# A nanobody interface on trafficking protein particle complex subunit 2

A loop arginine puts a positive charge beside the aromatic and aliphatic side chains of this site on trafficking protein particle complex subunit 2, from Rhodophyta. The binder is a nanobody (VHH). All structures and outcomes here are forecasts from a structure prediction model, and real binding may differ.

Target sequence: MPTLAIVSPNDRPVFEATFPQAFAGKHVVVEQLVLHSSLDMVDEKMWDTRDMYLRVVDRYHDQSISAFVTPSNYRFLLLHDTGEEDGIKHFFTDLHDLFIKATLNPLYVESEPIRSTSFHDKVMLLARKYL

Starting nanobody: QLQLVESGGGLVQPGGSLRLSCEASGFTFQDYAMGWYRQAPGKQRELVAYINIFYNRGYADSVKGRFTISRDNAKNTVYLQMNSLRPEDTAIYYCAKSSERYQFSDEGSFDYWGKGTPVTVSS

The two are predicted to dock like this:
């Protein structure tokens, strides 16, 4: 199951999801911990390129962690086993567009959770399309 | 004072529907995962559904496709829409709050329950 985290510049989670949604359990907790453990690898890799899409930055068993870093240093992290780089790139690119719209809202407070059913549902649709 | 007040339970025929509500007070509702547990006579309390602060939802296999959890942060209220009810859904239904902010829901994560609302599914 692909697992997504969006992490603020302060290393705080602002959004989390699993595709498809499943009954919460130990696997979801472990997967989120694994994603957060990759932040050091993301920070190192972002200095090697000007691209926002960093490709695979870390691995966990048979799974890969792909990353995308916004100009404002929010990190998008995806744990997956798909191996489909073009799909993941399109997912992150469209996710970034959704993220911009959600965070340009004047009521949004930087580094706070994105508490939006609309954002959540649109992210689920993007994942179904590309992942 | 921290409070969870359930309502909407009752007697319903098999195949019927009920909507449970839980009004919360005494904490910052929007920052916590919320869930519904149920306890049938002679059985252990079980997690039925949860919804977290990001609107991720999870359901027990026994209710998936029939029950829908939702939340309204403006009203400090969590709901459980129960459709296609069966006699085995008969239980006391409890609203639950996660122990910590930003927690993933599982049975070990919820540490406060309301008094419950009884649901009976019978002919």
């Amino acid at each position: 199951m692909p697992t997504l985290a969006i992490v603020s510049p302060n290393d705080r989670p602002v959004f989390e999801a699993t595709f498809p949604q499943a009954f919460a359990g130990k696997h979801v907790v472990v997967e989120q911990l694994v994603l957060h453990s990759s932040l050091d690898m993301v920070d190192e890799k972002m200095w090697d390129t000007r691209d926002m899409y960093l490709r695979v930055v870390d691995r966990y068993h048979d799974q890969s962690i792909s990353a995308f870093v916004t100009p404002s240093n929010y990190r998008f992290l995806l744990l997956h086993d798909t191996g489909e780089e073009d799909g993941i790139k399109h997912f992150f690119t469209d996710l970034h567009d959704l993220f911009i719209k959600a965070t340009l809202n004047p009521l949004y407070v930087e580094s706070e959770p994105i508490r939006s059913t609309s954002f959540h549902d649109k992210v689920m649709l993007l994942a179904r399309k590309y992942l | 004072q921290l409070q969870l007040v359930e309502s909407g339970g009752g007697l319903v025929q098999p195949g019927g529907s009920l909507r449970l509500s839980c009004e919360a007070s005494g904490f910052t509702f929007q920052d916590y995962a919320m869930g519904w547990y149920r306890q049938a006579p002679g059985k252990q309390r079980e997690l039925v559904a949860y919804i977290n602060i990001f609107y991720n939802r999870g359901y027990a296999d026994s209710v998936k496709g029939r029950f829908t959890i939702s939340r309204d942060n403006a009203k400090n209220t969590v709901y459980l829409q129960m459709n296609s009810l069966r006699p085995e859904d008969t239980a006391i239904y409890y609203c639950a709050k996660s122990s910590e902010r930003y927690q993933f829901s599982d049975e070990g994560s919820f540490d406060y329950w309301g008094k419950g609302t009884p649901v009976t599914v019978s002919s």

Numbering runs sequentially along each chain and follows no antibody scheme. Each round is compared with the incumbent, the best design so far.

## The CDRs around the target's P113 to H120 stretch

Round 1 tries Y102W in CDR3, and the variant ranks worse. The binder's Y102 rests against target P113, while the tryptophan version has no reliable pose. The larger ring may fit poorly beside the proline, though there are no new contacts to confirm this.

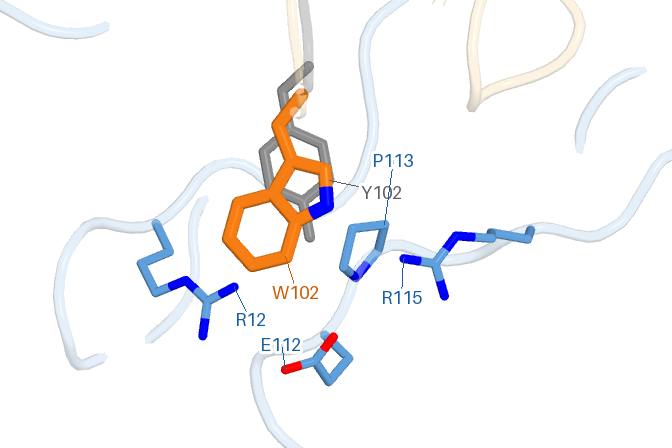
Y102W is shown near target R12, E112, P113 and R115, with the old side chain gray, the new one orange and target residues blue. Only one of the repeated predictions is pictured each time, with dashes for its possible hydrogen bonds; only those that persist from model to model count as bonds in the text.

With Y55T+R57S+Y102K in round 2, predicted affinity falls. In the incumbent, Y55 of CDR2 lies against target S116, T117 and H120, and its backbone hydrogen-bonds to H120. The backbone of binder R57 bonds to target Q21, and Y102 covers target P113. The variant cannot be placed with confidence, and this round alone does not say which edit is responsible.

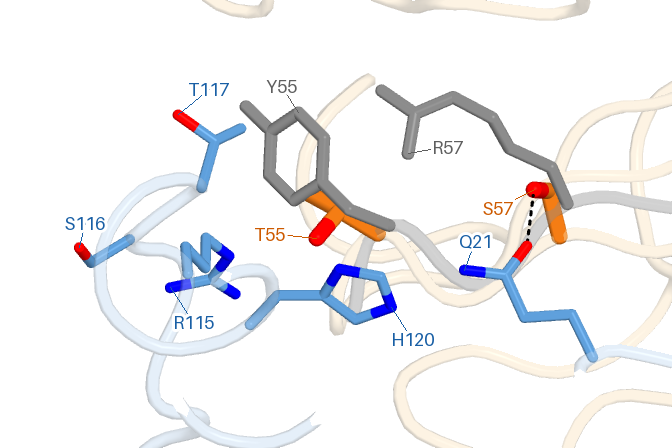
Y55T and R57S are shown with target Q21, R115, S116, T117 and H120.

Round 3, F54H, gives a design that is less likely to bind, by the model. F54 in CDR2 sits against the target's V14, F15 and E16 strand and the neighboring P113. Histidine leaves the pose uncertain. Its smaller, more polar ring is probably a poorer cover for this largely nonpolar patch.

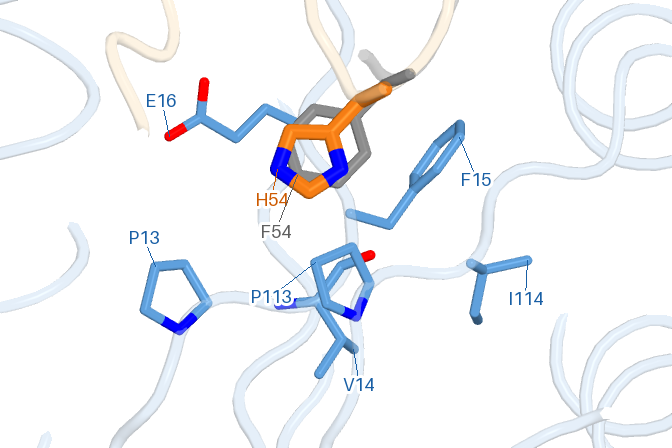
F54H is shown beside target P13 to E16, P113 and I114.

D31Q, in round 4, ranks worse. D31 in CDR1 forms a salt bridge with target R115, the loop arginine. Glutamine can hydrogen-bond but has no charge, and the variant yields no dependable pose, which suggests that the charge pairing matters.

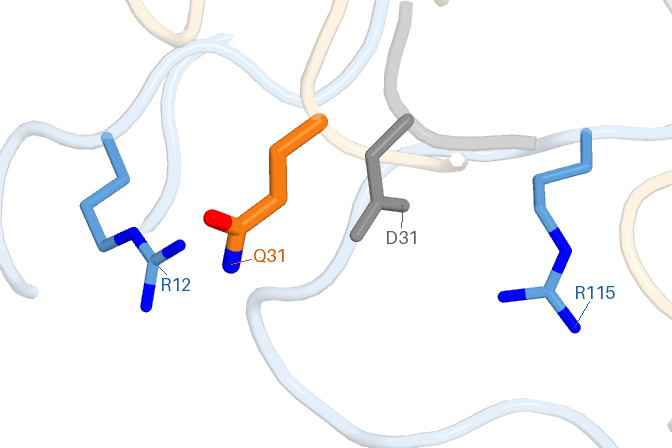
D31Q is shown with target R12 and R115.

Round 5 takes Y55T alone, and predicted affinity falls. Short, branched threonine presumably cannot span target S116, T117 and H120 as the tyrosine ring does, although the complex is too uncertain to inspect. This edit is enough to lower the rank without the other two from round 2, whose own effects remain unknown.

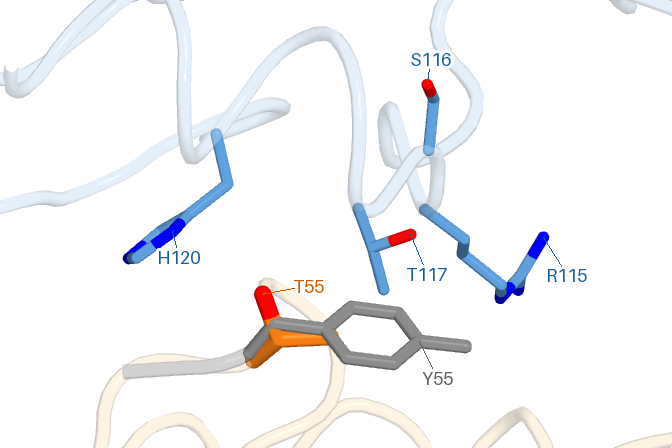
Y55T is shown against target R115, S116, T117 and H120.

In round 6, D31T makes binding less likely, by the model. No trustworthy arrangement replaces the salt bridge to target R115. Neutral polar residues of two different lengths both fall short here, so the negative charge is the likely missing feature.

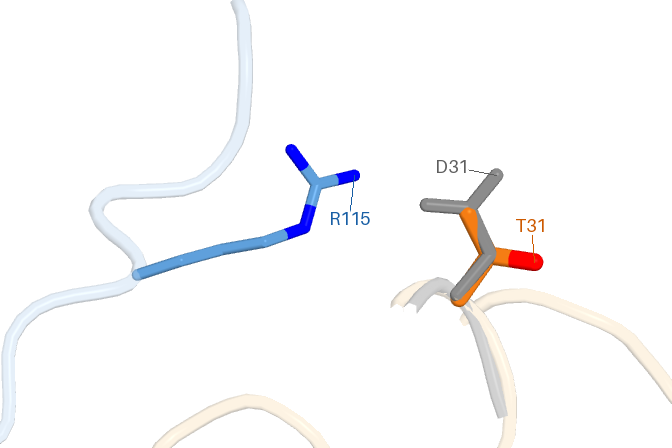
D31T is shown near target R115, with the variant laid onto the earlier design's pose.

## The target's strand and the loop around F23

Round 7 tests Y59E in CDR2, and the rank hardly moves. Both side chains only graze target F23. Elsewhere, binder R57 gains a salt bridge with target D121, but the added charge pair brings no clear benefit. The starting design remains the incumbent.

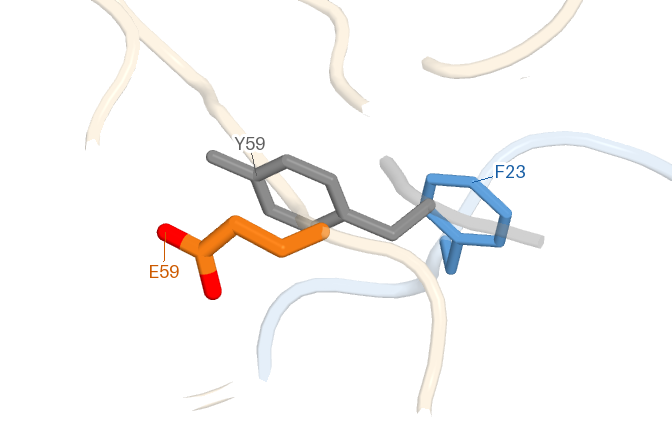
Y59E is shown next to target F23.

Predicted affinity rises with F54Y in round 8, and the edit is carried forward. Tyrosine meets the same target residues as phenylalanine: V14, F15, E16 and P113. The contacts therefore do not explain the gain. One possibility is that the ring preserves the packing while the hydroxyl suits the nearby target backbone.

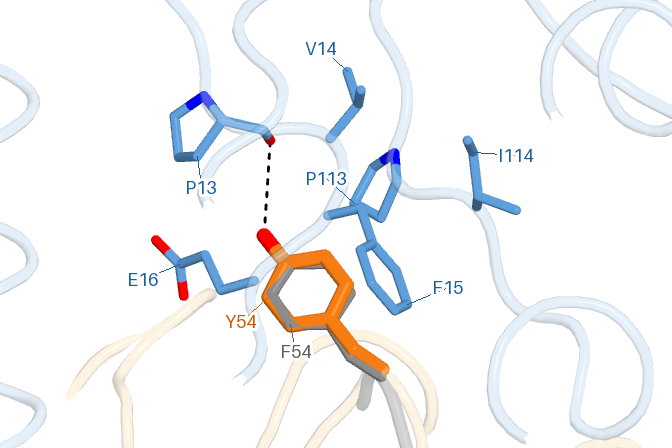
F54Y is shown with target P13 to E16, P113 and I114.

Round 9, D106T in CDR3, leaves predicted affinity about level. Aspartate brushes target G25, and threonine settles more fully against it. Glycine offers little surface to bury, which may be why the closer contact counts for so little. The incumbent keeps D106.

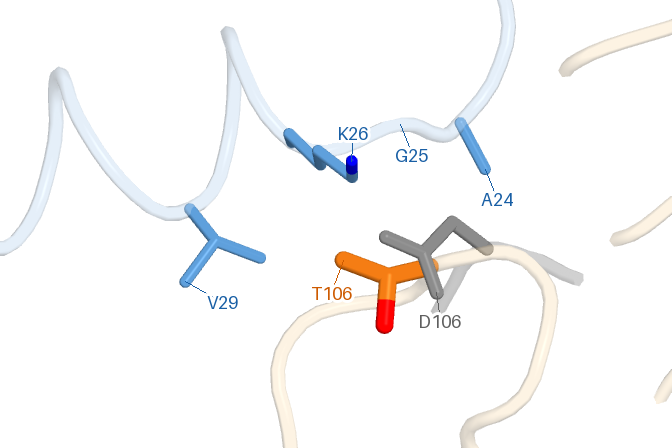
D106T is shown near target A24, G25, K26 and V29.

## The center of CDR2 and its flanking loops

Round 10 combines I53P+Y54R+Y55L and ranks far worse. In the incumbent, I53 touches target P113, Y54 covers that proline and the strand, and Y55 lies along target R115, S116, T117 and H120. The variant has no credible pose. Proline restricts the backbone, arginine brings charge to a mostly nonpolar patch, and leucine removes a flat ring, so any of the three could contribute.

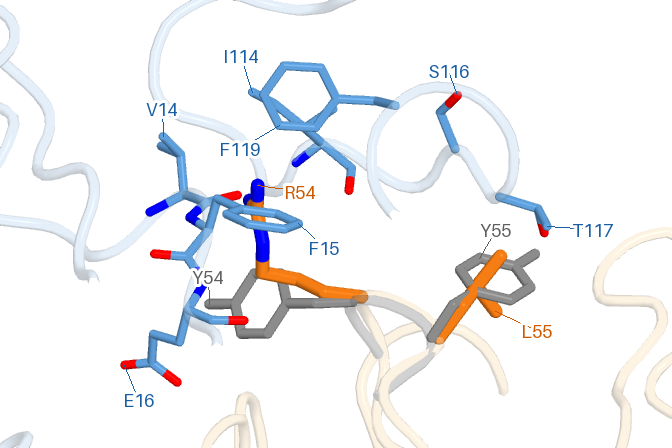
Y54R and Y55L are laid onto the earlier design's pose, with target V14 to E16, I114, S116, T117 and F119.

With Y54L alone in round 11, predicted affinity falls sharply. The tyrosine's packing against target V14, F15, E16 and P113 gives way to an unresolved complex. Leucine is hydrophobic, so nonpolar character alone seems insufficient. Taken with the histidine result, this points to a need for a broad six-membered aromatic ring.

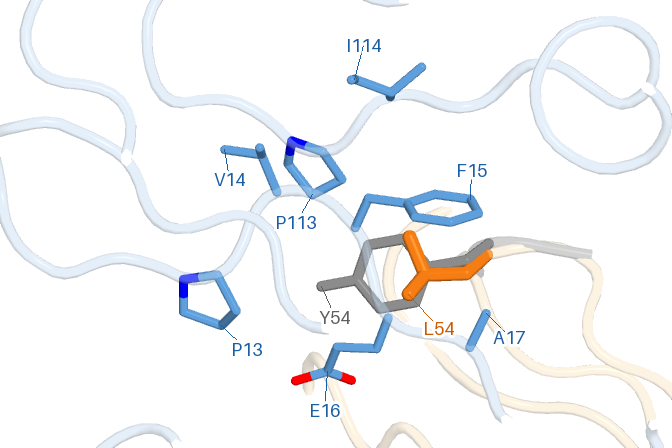
Y54L is overlaid on the earlier design's pose, beside target P13 to A17, P113 and I114.

The round 12 variant, D31W+G58M+F104H, is much less likely to bind, by the model. Beforehand, binder D31 pairs with target R115, G58 just reaches target F23, and F104 leans on target E16 and Q32. Afterward, no placement is reliable. Losing the aspartate is a plausible cost given rounds 4 and 6, but it cannot be separated from the added bulk at 58 or the more polar ring at 104.

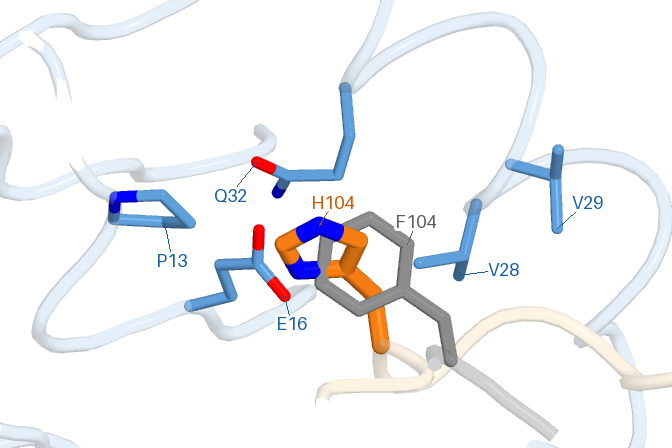
F104H is laid onto the earlier design's pose, among target P13, E16, V28, V29 and Q32.

## CDR2 beside target Q21

Round 13 brings Y59W, which ranks about the same as the incumbent and is not kept. Tyrosine skims target F23, and tryptophan skims both Q21 and F23, while binder N56 picks up packing against target A17. Since an acid and a larger aromatic are both tolerated, the side chain at 59 appears to contribute little.

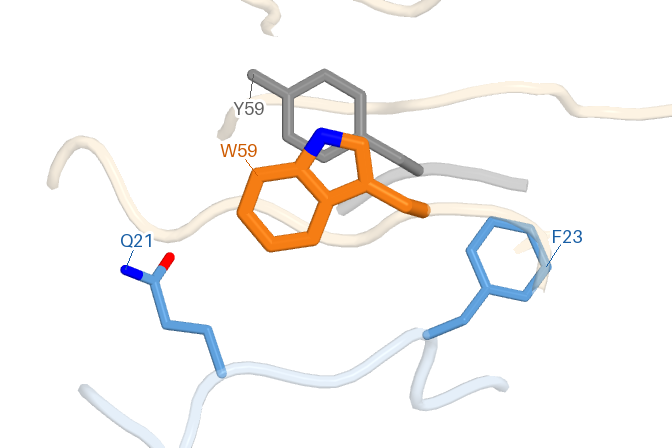
Y59W is shown with target Q21 and F23.

N56T lowers predicted affinity in round 14. The binder's asparagine hydrogen-bonds to the backbone of target E16 and to H120, linking strand and helix. Threonine keeps the H120 bond and rests against target Q21, but loses the bond to the strand. The longer amide probably reaches both partners in a way that a hydroxyl cannot.

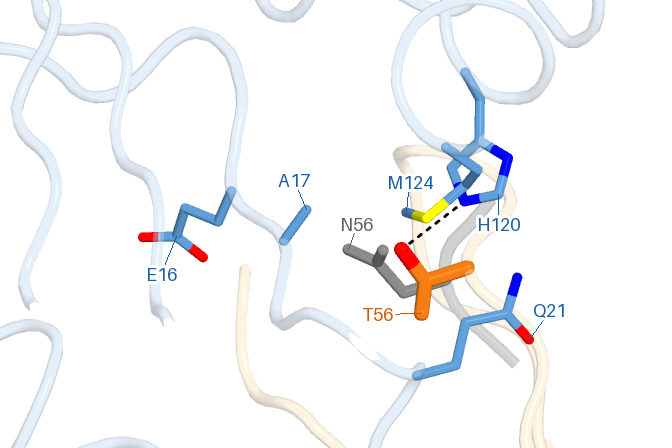
N56T is shown among target E16, A17, Q21, H120 and M124.

## CDR3 and the target's V28 to Q32 helix

In round 15, S105P ranks better and joins the incumbent. Serine makes only a glancing contact with target G25, and proline an equally light one with V28 and V29. The larger changes lie elsewhere. Binder N52 gains a hydrogen bond to the backbone of target E16, while N56 moves its bond from that backbone to the backbone of T18 and packs against A17. The backbones of binder Q30 and R57 lose their bonds to target R115 and Q21, respectively. Proline may stiffen CDR3 and shift how the nanobody sits, which would make its benefit indirect.

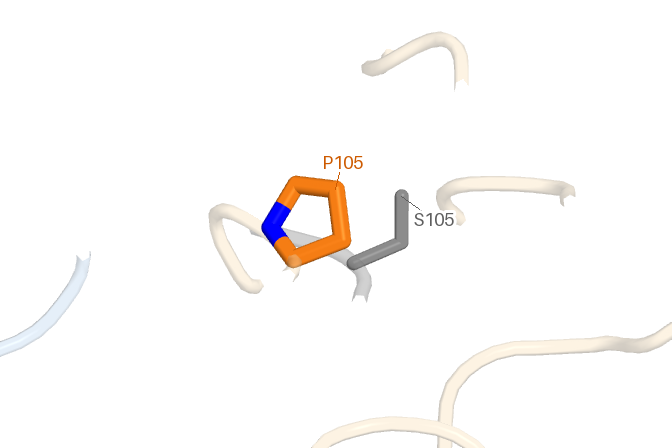
S105P is shown with no target residue close enough to be drawn.

Round 16 applies Y59I+F104I+S109T, and the result is more likely to bind, by the model, so all three edits are kept. In the incumbent, position 59 now shares a backbone-to-backbone hydrogen bond with target F23, and isoleucine retains it. F104 spreads over target E16, A17, T18, V28 and Q32, whereas I104 concentrates on the helix at V28, V29 and Q32. Position 109 stays at the fringe of target V29, and binder Y102 loses its packing against target P113. A branched aliphatic residue at 104 may suit the helix valines, but no variant isolates that edit.

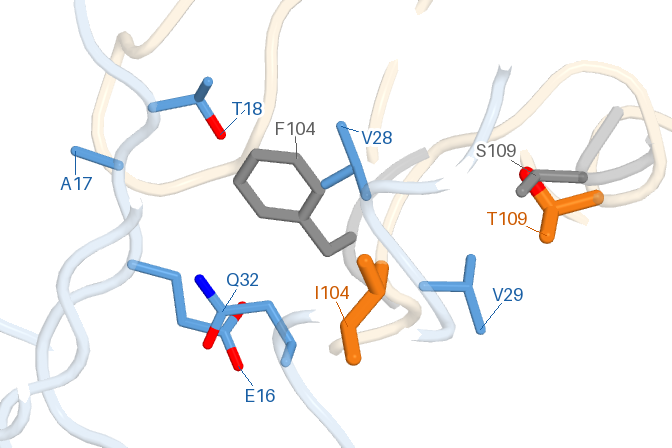
F104I and S109T are shown with target E16, A17, T18, V28, V29 and Q32.

## The whole interface

The best design carries F54Y+Y59I+F104I+S105P+S109T. It ranks far better than the start, and its interface is predicted with confidence.

Final nanobody: QLQLVESGGGLVQPGGSLRLSCEASGFTFQDYAMGWYRQAPGKQRELVAYINIYYNRGIADSVKGRFTISRDNAKNTVYLQMNSLRPEDTAIYYCAKSSERYQIPDEGTFDYWGKGTPVTVSS

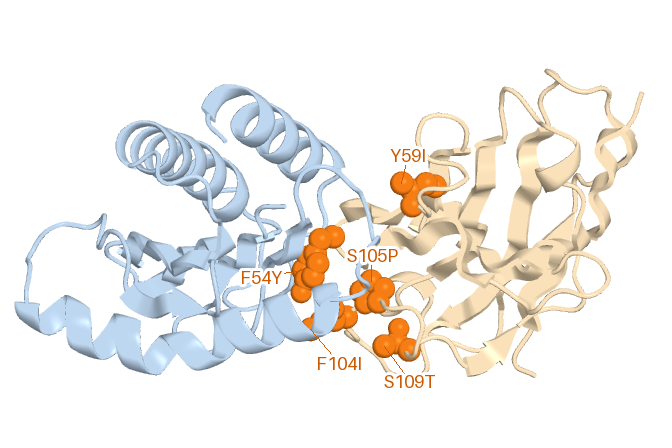
The whole final complex is shown with the target pale blue, the binder pale orange and the side chains that differ from the start as orange spheres.

The predictions favor an interface centered on aromatic residues in CDR2. Binder position 54 does best as tyrosine, which covers target V14 to E16 and P113 and, in the final complex, hydrogen-bonds to the backbone of P13. Phenylalanine comes next. Position 55 favors tyrosine along target R115 to T117 and H120, and position 56 favors asparagine, linking the target's strand to H120. In CDR1, the preferred partner for target R115 is a negatively charged aspartate at 31.

Around that center, the predictions favor proline at binder position 105 and, as part of a combined edit, isoleucine at 104 against the target's helix. Target F23 is held by binder L47, Y50 and A60 and by the backbone of 59, whose side chain tolerates varied replacements. Position 106 accepts aspartate or threonine. The changes to avoid are removing the charge at 31, putting histidine or leucine at 54, shortening 55 or 56 to threonine, and enlarging 102 to tryptophan.